Biochemist: The target is a GNAT family N-acetyltransferase from the Bacteroidota/Chlorobiota group, possibly just one domain of it: MTIRQATVADYDRIAQLFRNTILNVNIRHYSPEQVKVWSERVKDTPRWLRKITDQYFLLVEDGDELQGMGSITPDGYLDMMYVSHLHQGKGIARMLVEKLEAFARKREVSLIRVDVSLTARPFFERMGFRIVRPQKVEMDGLIFDNFVMEKQL

The starting design is a 70-residue minibinder: MSKEEIAKELFEKFLKIMEEVVKEKNKDKDIISLPKLFIDQFKEFLETGDKEYLEVLELILEEIEKLRRR

Folding the sequences together gives this model.
């Protein structure tokens, strides 16, 4: 198991992990139509290539298998956190958050902000994030409940 | 068929051949992935005219240049 920074060459595998995690994990808290709409957001290839290049974007791999990903912007917005439904409960998400927090501390960022799904809320609470407020996000006419959370470093 | 359609077909055939060449070694998938990504985004630019695709094409070329230096 290794952790490395993504490049744009990883886009297809990143997109597959994003879709598969949403469709197989987030379905527990969101409707089938919601997860379909959400999973298709990765089709905005230019936006995702910019995320990969502009953010500290980490991949967790075992051989050729991509098991998880996480990313943070230089100013402390934790943008991506996805772990394969086949590799849950292995501490992958914790390891990613710890690496992203270390990056933020190194850049002297004192506050990490994150938009957290209903599914991911318990994990982020265990990692020491607190809820700032609930929020509603609209995607393609559908409303998604989630949370604004943050952690003081 | 228009000259543009013929050119697109030839380019696609070229890339399929490159994919086959790289598969024989099965070593560096970036050699396949980056040109494929470039072509996909270039097609989107030709169809939409959206300048955003030009920016991502440059990002992809920068990564291809890194492969060349390895």
């Amino acid at each position: 198991m290794t952790i490395r920074q993504a490049t744009v060459a990883d886009y297809d595998r990143i997109a597959q992990l994003f879709r598969n995690t949403i469709l197989n994990v987030n379905i527990r808290h969101y409707s089938p139509e919601q997860v379909k709409v959400w999973s298709e957001r990765v089709k905005d290839t230019p936006r995702w290539l910019r995320k990969i290049t502009d953010q500290y974007f980490l991949l967790v791999e075992d051989g050729d298998e991509l098991q998880g990903m996480g990313s943070i912007t230089p100013d402390g917005y934790l943008d991506m956190m996805y772990v394969s439904h086949l590799h849950q409960g292995k501490g992958i998400a914790r390891m990613l958050v710890e690496k992203l927090e270390a990056f933020a501390r190194k850049r002297e960022v004192s506050l990490i902000r994150v938009d957290v799904s209903l599914t991911a809320r318990p994990f982020f609470e265990r990692m020491g994030f607190r809820i700032v407020r609930p929020q509603k996000v609209e995607m393609d006419g559908l409303i998604f409940d989630n949370f604004v959370m943050e952690k003081q470093l | 068929m228009s000259k543009e359609e013929i050119a697109k077909e030839l380019f696609e055939k070229f890339l399929k051949i490159m994919e086959e060449v790289v598969k024989e070694k099965n070593k560096d998938k970036d050699i396949i992935s980056l040109p494929k990504l470039f072509i996909d985004q270039f097609k989107e630019f030709l169809e939409t005219g959206d300048k955003e695709y030009l920016e991502v094409l440059e990002l992809i070329l920068e990564e291809i240049e890194k492969l060349r230096r390895r």

What is the site like?

Structural biologist: The target offers Val8, Ala9, Tyr11, Arg13, Thr45, Pro46, Leu49, Arg50 and Thr53 on helices, and Asp44 in a loop. Every structure and outcome here is a computer prediction, with nothing measured in a lab. The starting design, our first baseline, cannot be placed reliably on the target.

Biochemist: Take S33K and L37V in the binder's helix 2, with L59F in helix 3. Is this a gain-of-affinity mutant?

Structural biologist: The original residues have no dependable contacts. No, predicted affinity falls. The mutant's placement is also uncertain, so contacts offer no explanation.

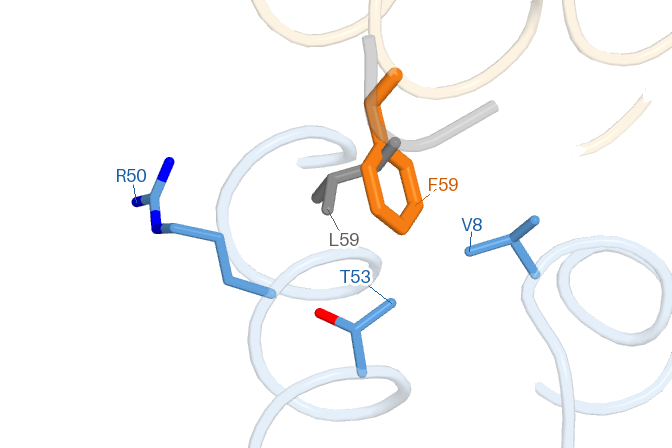
L59F near the target's Val8, Arg50 and Thr53, with the old side chain gray, the new one orange and target residues blue. Here and below, any dashes link polar atoms that lie close in one sampled model; a bond that most other predictions lack is treated as absent in the text.

Biochemist: Any binding penalty from L37M with E52M and Y53V in helix 3?

Structural biologist: Again we start without known contacts. Yes, a predicted penalty. Trading a charge and an aromatic ring for aliphatic side chains yields no settled pose.

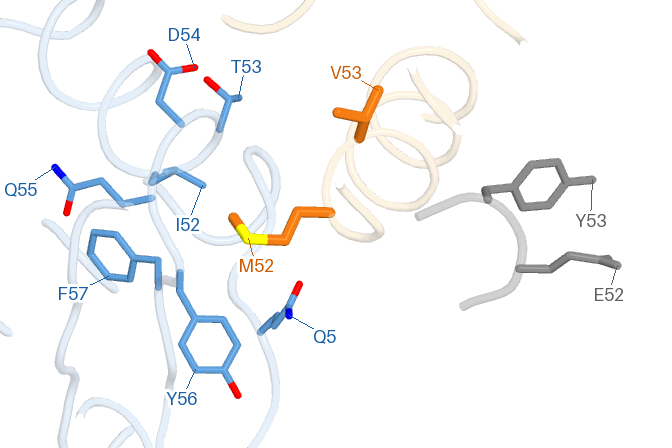
E52M and Y53V, with the old binder laid onto the new pose, near target residues including Ile52, Thr53 and Tyr56.

Biochemist: Is binding better after L37R and E52D, or not?

Structural biologist: Neither old residue has an established partner. It's predicted to be worse. One position gains a charge and the other shortens, but docking remains too uncertain to say which matters.

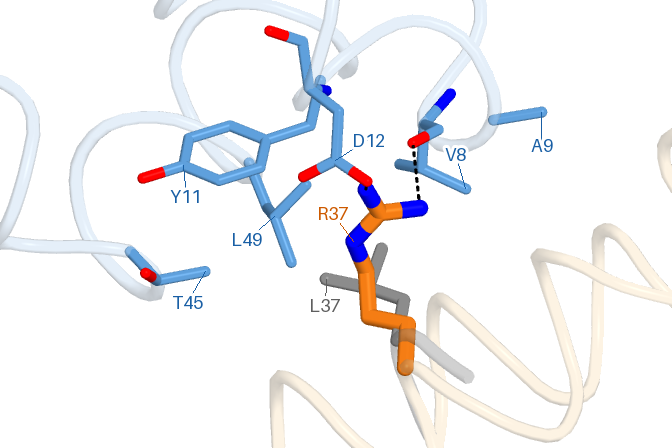
L37R near target residues including Tyr11, Asp12 and Leu49.

Biochemist: With K36N in helix 2 and E63L in helix 3, is the mutant a weaker or stronger partner?

Structural biologist: Both replace charged residues whose contacts are unknown. Weaker, the prediction suggests, and still without a trustworthy pose to show why.

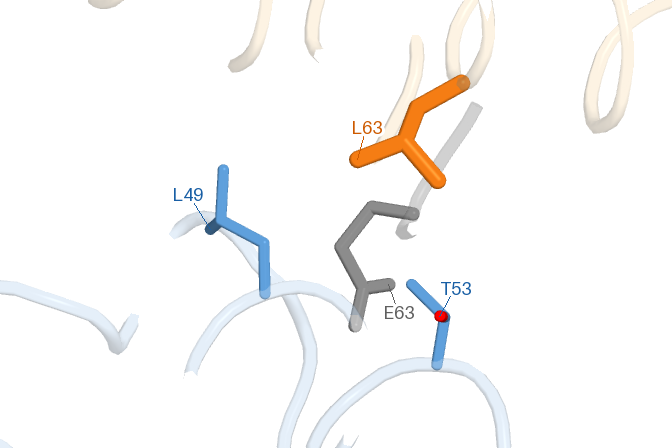
E63L near the target's Leu49 and Thr53, with the old binder laid onto the new pose.

Biochemist: Hypothetically, would S2T, in the opening loop, and L15K, in helix 1, make binding worse or better?

Structural biologist: Neither original residue can be placed against the target. Better, as modelled, so both enter the baseline. The binder now docks, yet neither Thr2 nor Lys15 steadily touches the target. The effect may be indirect, perhaps through how the binder's helices pack.

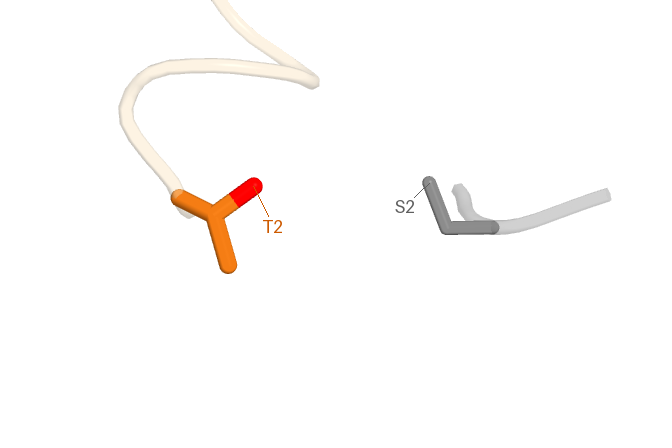
S2T, with the old binder laid onto the new pose and no target residue close enough to draw.

Biochemist: Would L37Y, E52R and E55Q leave binding unaffected?

Structural biologist: The binder's Leu37 rests on the target's Leu49. Its Glu52 lies against the target's Pro46, near the like-charged Asp44, and its Glu55 grazes the target's Arg50. No, predicted binding drops sharply, and the pose becomes unreliable. Tyrosine may crowd the leucine pairing, or losing two negative charges near Arg50 may hurt.

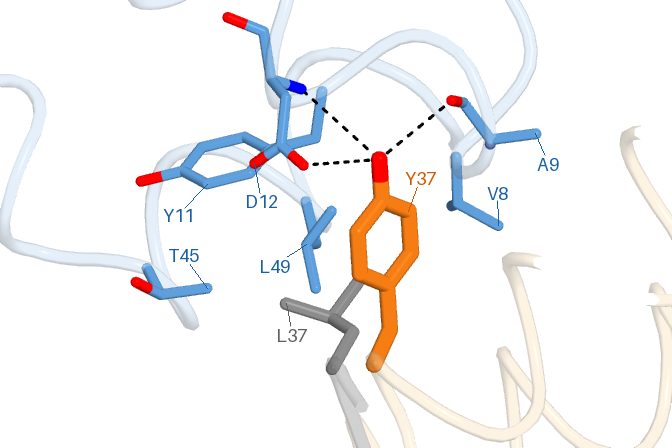
L37Y near target residues including Val8, Tyr11 and Leu49.

Biochemist: Does K29A, in helix 2, gain affinity when paired with Y53L?

Structural biologist: The binder's Lys29 only brushes the target's Asp64, while its Tyr53 sits on the target's Pro46. No, modelled affinity is greatly reduced, with no dependable pose left. Aromatic rings stack well on proline, so I suspect the lost tyrosine, though it isn't changed alone.

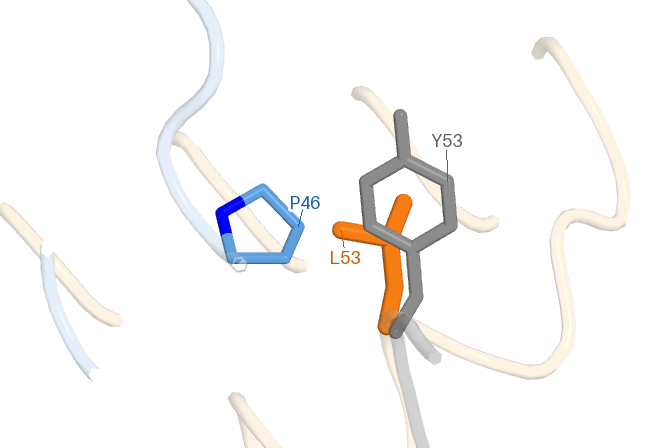
Y53L beside the target's Pro46.

Biochemist: Any penalty from S33K with E63N?

Structural biologist: The binder's Ser33 has no consistent contact, and its Glu63 leans on the target's Val8. None; it's a predicted bonus, and both are carried forward. Asn63 keeps that contact. Lys33 reaches the target's Ala9, despite the positive Arg13 nearby, and the binder's Leu59 now meets the target's Leu49. A neutral amide may suit valine better than a charge does, but the credit can't be divided, and S33K also appeared in an earlier losing mutant.

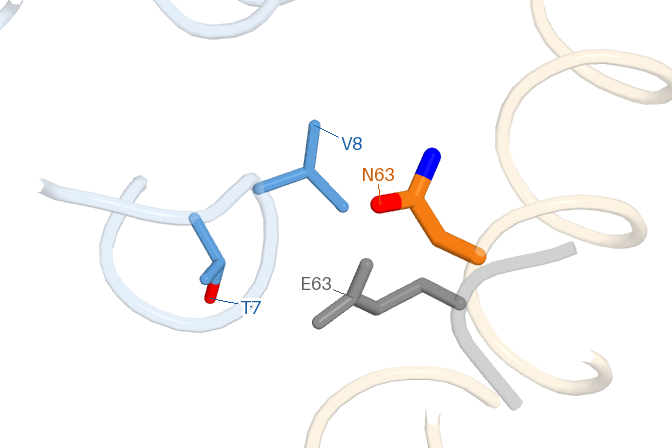
E63N beside the target's Thr7 and Val8.

Biochemist: Is binding better after Q41E, in helix 2, and Y53R?

Structural biologist: The binder's Gln41 and Tyr53 cover the target's Thr45 and Pro46, respectively. It's predicted to be far worse, and the docking turns uncertain. Putting two charges against this uncharged patch could be costly, and the ring over the proline is gone again.

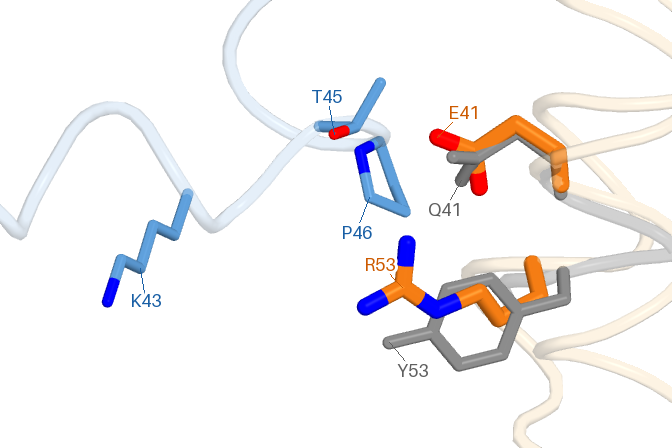
Q41E and Y53R near the target's Lys43, Thr45 and Pro46, with the mutant laid onto the earlier pose.

Biochemist: Do L37A and Q41R make a weaker or stronger partner?

Structural biologist: The binder's Leu37 touches the target's Leu49, and its Gln41 the target's Thr45. Much weaker, by prediction, with no convincing placement. Alanine probably leaves a gap in the hydrophobic packing, and arginine may be too long or too charged for its spot.

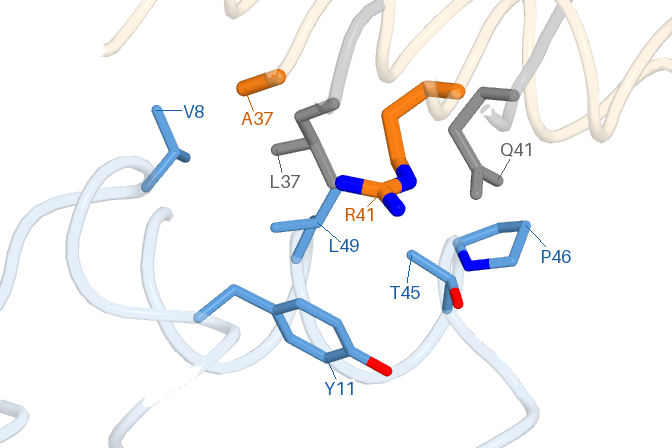
Q41R and L37A near target residues including Tyr11, Thr45 and Leu49.

Biochemist: Would P35A and F42H in helix 2, plus V56A in helix 3, make binding worse or better?

Structural biologist: Of these binder residues only Val56 makes steady contact, with the target's Pro46. Far better, as computed, and all three join the baseline. Ala56 still touches Pro46, while Ala35 and His42 stay out of the interface. The binder's Leu37 adds the target's Tyr11, and its Lys33 leaves the target's Ala9. Removing proline may regularize helix 2, and the smaller residue at 56 may allow a closer fit, but neither idea is tested separately.

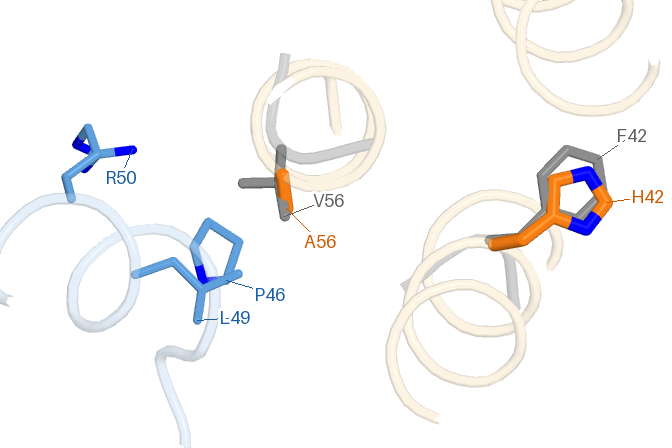
V56A and F42H, with the target's Pro46, Leu49 and Arg50.

Biochemist: Is it true that K25G, in a loop, and E52D would leave binding unaffected?

Structural biologist: The binder's Lys25 has no regular partner; its Glu52 remains on the target's Pro46, near Asp44. Yes, essentially unaffected in the prediction, so the baseline stands. Gly25 makes no steady contact. The shorter Asp52 keeps Pro46 and is no longer close to Asp44, but easing that repulsion brings no evident net gain.

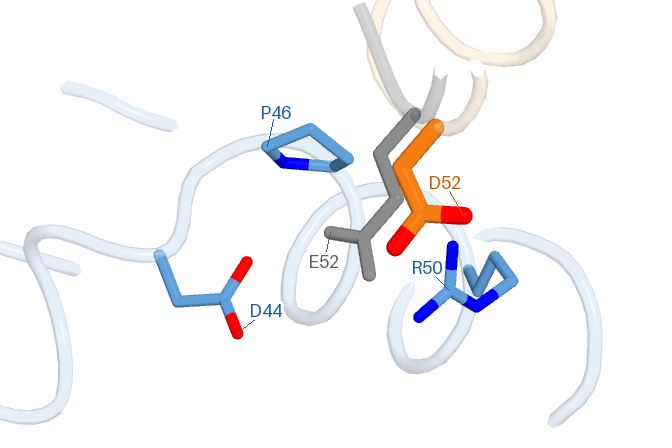
E52D with the target's Asp44, Pro46 and Arg50.

Biochemist: Is E52D a gain in affinity alongside E24Q in helix 1 and D30A in helix 2?

Structural biologist: The binder's Glu24 lacks steady contacts, its Asp30 meets the target's Ala9, and Glu52 is as before. No, predicted affinity falls steeply. None of the three new residues holds a contact. Since E52D was just tolerated, I suspect the other two, especially D30A, which gives up Ala9.

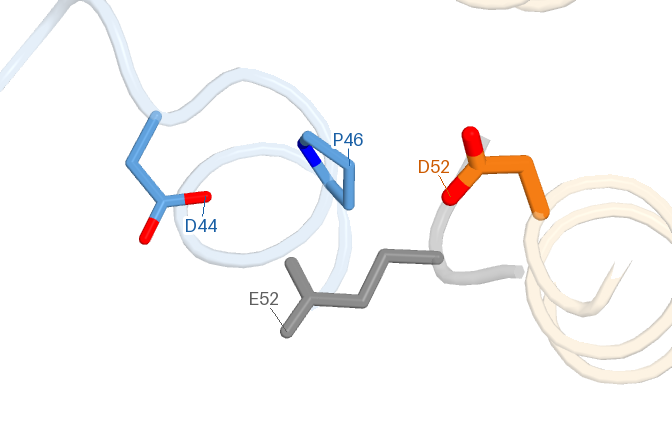
E52D with the target's Asp44 and Pro46.

Biochemist: Any binding penalty from Q41D and L59R?

Structural biologist: The binder's Gln41 lies on the target's Thr45, and its Leu59 spans the target's Leu49 and Thr53. Yes, a heavy predicted penalty, with no reliable pose. Arginine would bring a charge onto a hydrophobic surface near the target's Arg50, and aspartate may cover Thr45 poorly.

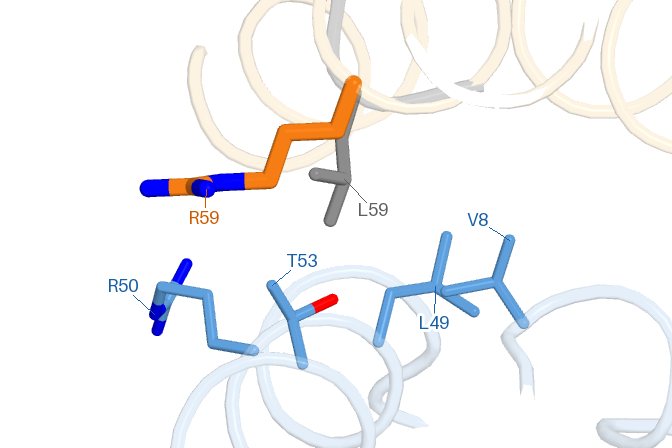
L59R near the target's Val8, Leu49, Arg50 and Thr53, with the mutant laid onto the earlier pose.

Biochemist: Is binding better after E55D and L59P, or not?

Structural biologist: The binder's Glu55 now forms a salt bridge with the target's Arg50, next to the Leu59 packing just described. It's modelled as much worse, and the placement becomes doubtful. Proline likely distorts helix 3 while removing the leucine, and aspartate may be too short for the bridge.

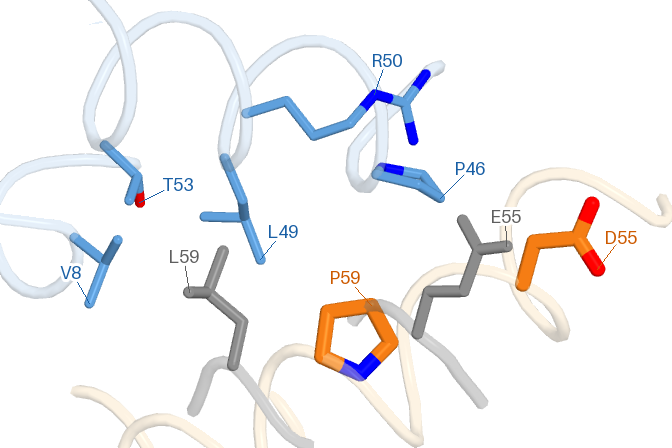
L59P and E55D near target residues including Leu49, Arg50 and Thr53.

Biochemist: Is the K33I, E52Y mutant a weaker or stronger partner?

Structural biologist: Both replace binder residues near like charges: Lys33 by the target's Arg13, and Glu52 by the target's Asp44 while touching Pro46. Weaker, it appears from the prediction. Yet Ile33 meets the target's Ala9, and Tyr52 lies against the target's Asp44 and Pro46 and hydrogen-bonds to Arg50. These attractive-looking contacts don't explain the loss.

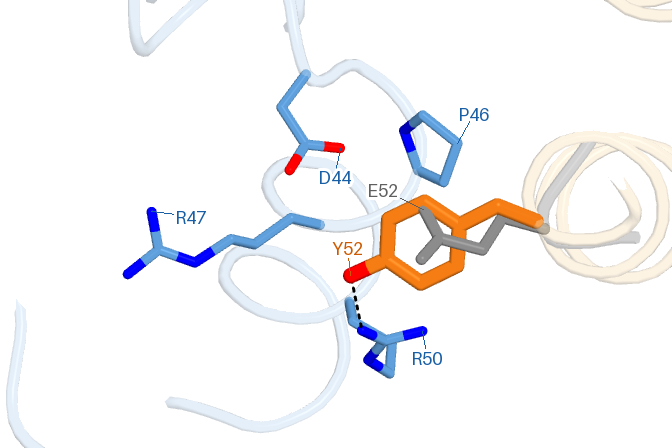
E52Y with the target's Asp44, Pro46, Arg47 and Arg50.

Biochemist: Which design comes out best overall?

Structural biologist: The one carrying S2T, L15K, S33K, P35A, F42H, V56A and E63N, with a confidently modelled interface and far better predicted binding than the start: MTKEEIAKELFEKFKKIMEEVVKEKNKDKDIIKLAKLFIDQHKEFLETGDKEYLEALELILENIEKLRRR

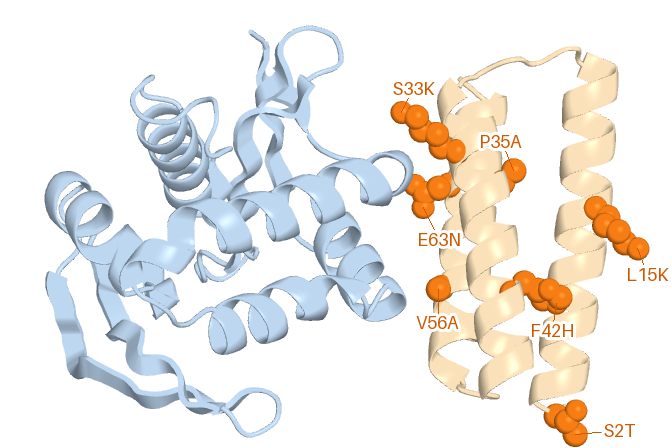
The final complex, with the target pale blue, the binder pale orange and side chains that differ from the start as orange spheres.

Biochemist: So what does this target want from a binder?

Structural biologist: The predictions favor hydrophobic packing from helices 2 and 3. The binder's Leu37, Leu59 and Ile60 gather on the target's Leu49, and its Leu34 covers the target's Val8 and Ala9. Around the target's Pro46, they favor aromatic Tyr53 and small Ala56, with either acidic residue tolerated at binder position 52. The binder's polar residues complete the interface: neutral Gln41 on Thr45, Asn63 on Val8, Asp30 on Ala9 and Glu55 bridging to Arg50.

They argue against replacing the binder's Leu37, Leu59 or Tyr53, putting a charge at 41, or placing proline in the contact helices. Relieving nearby like charges brings no predicted gain here, whereas positions outside the interface may matter. Every substitution comes with others, so these preferences remain inferences.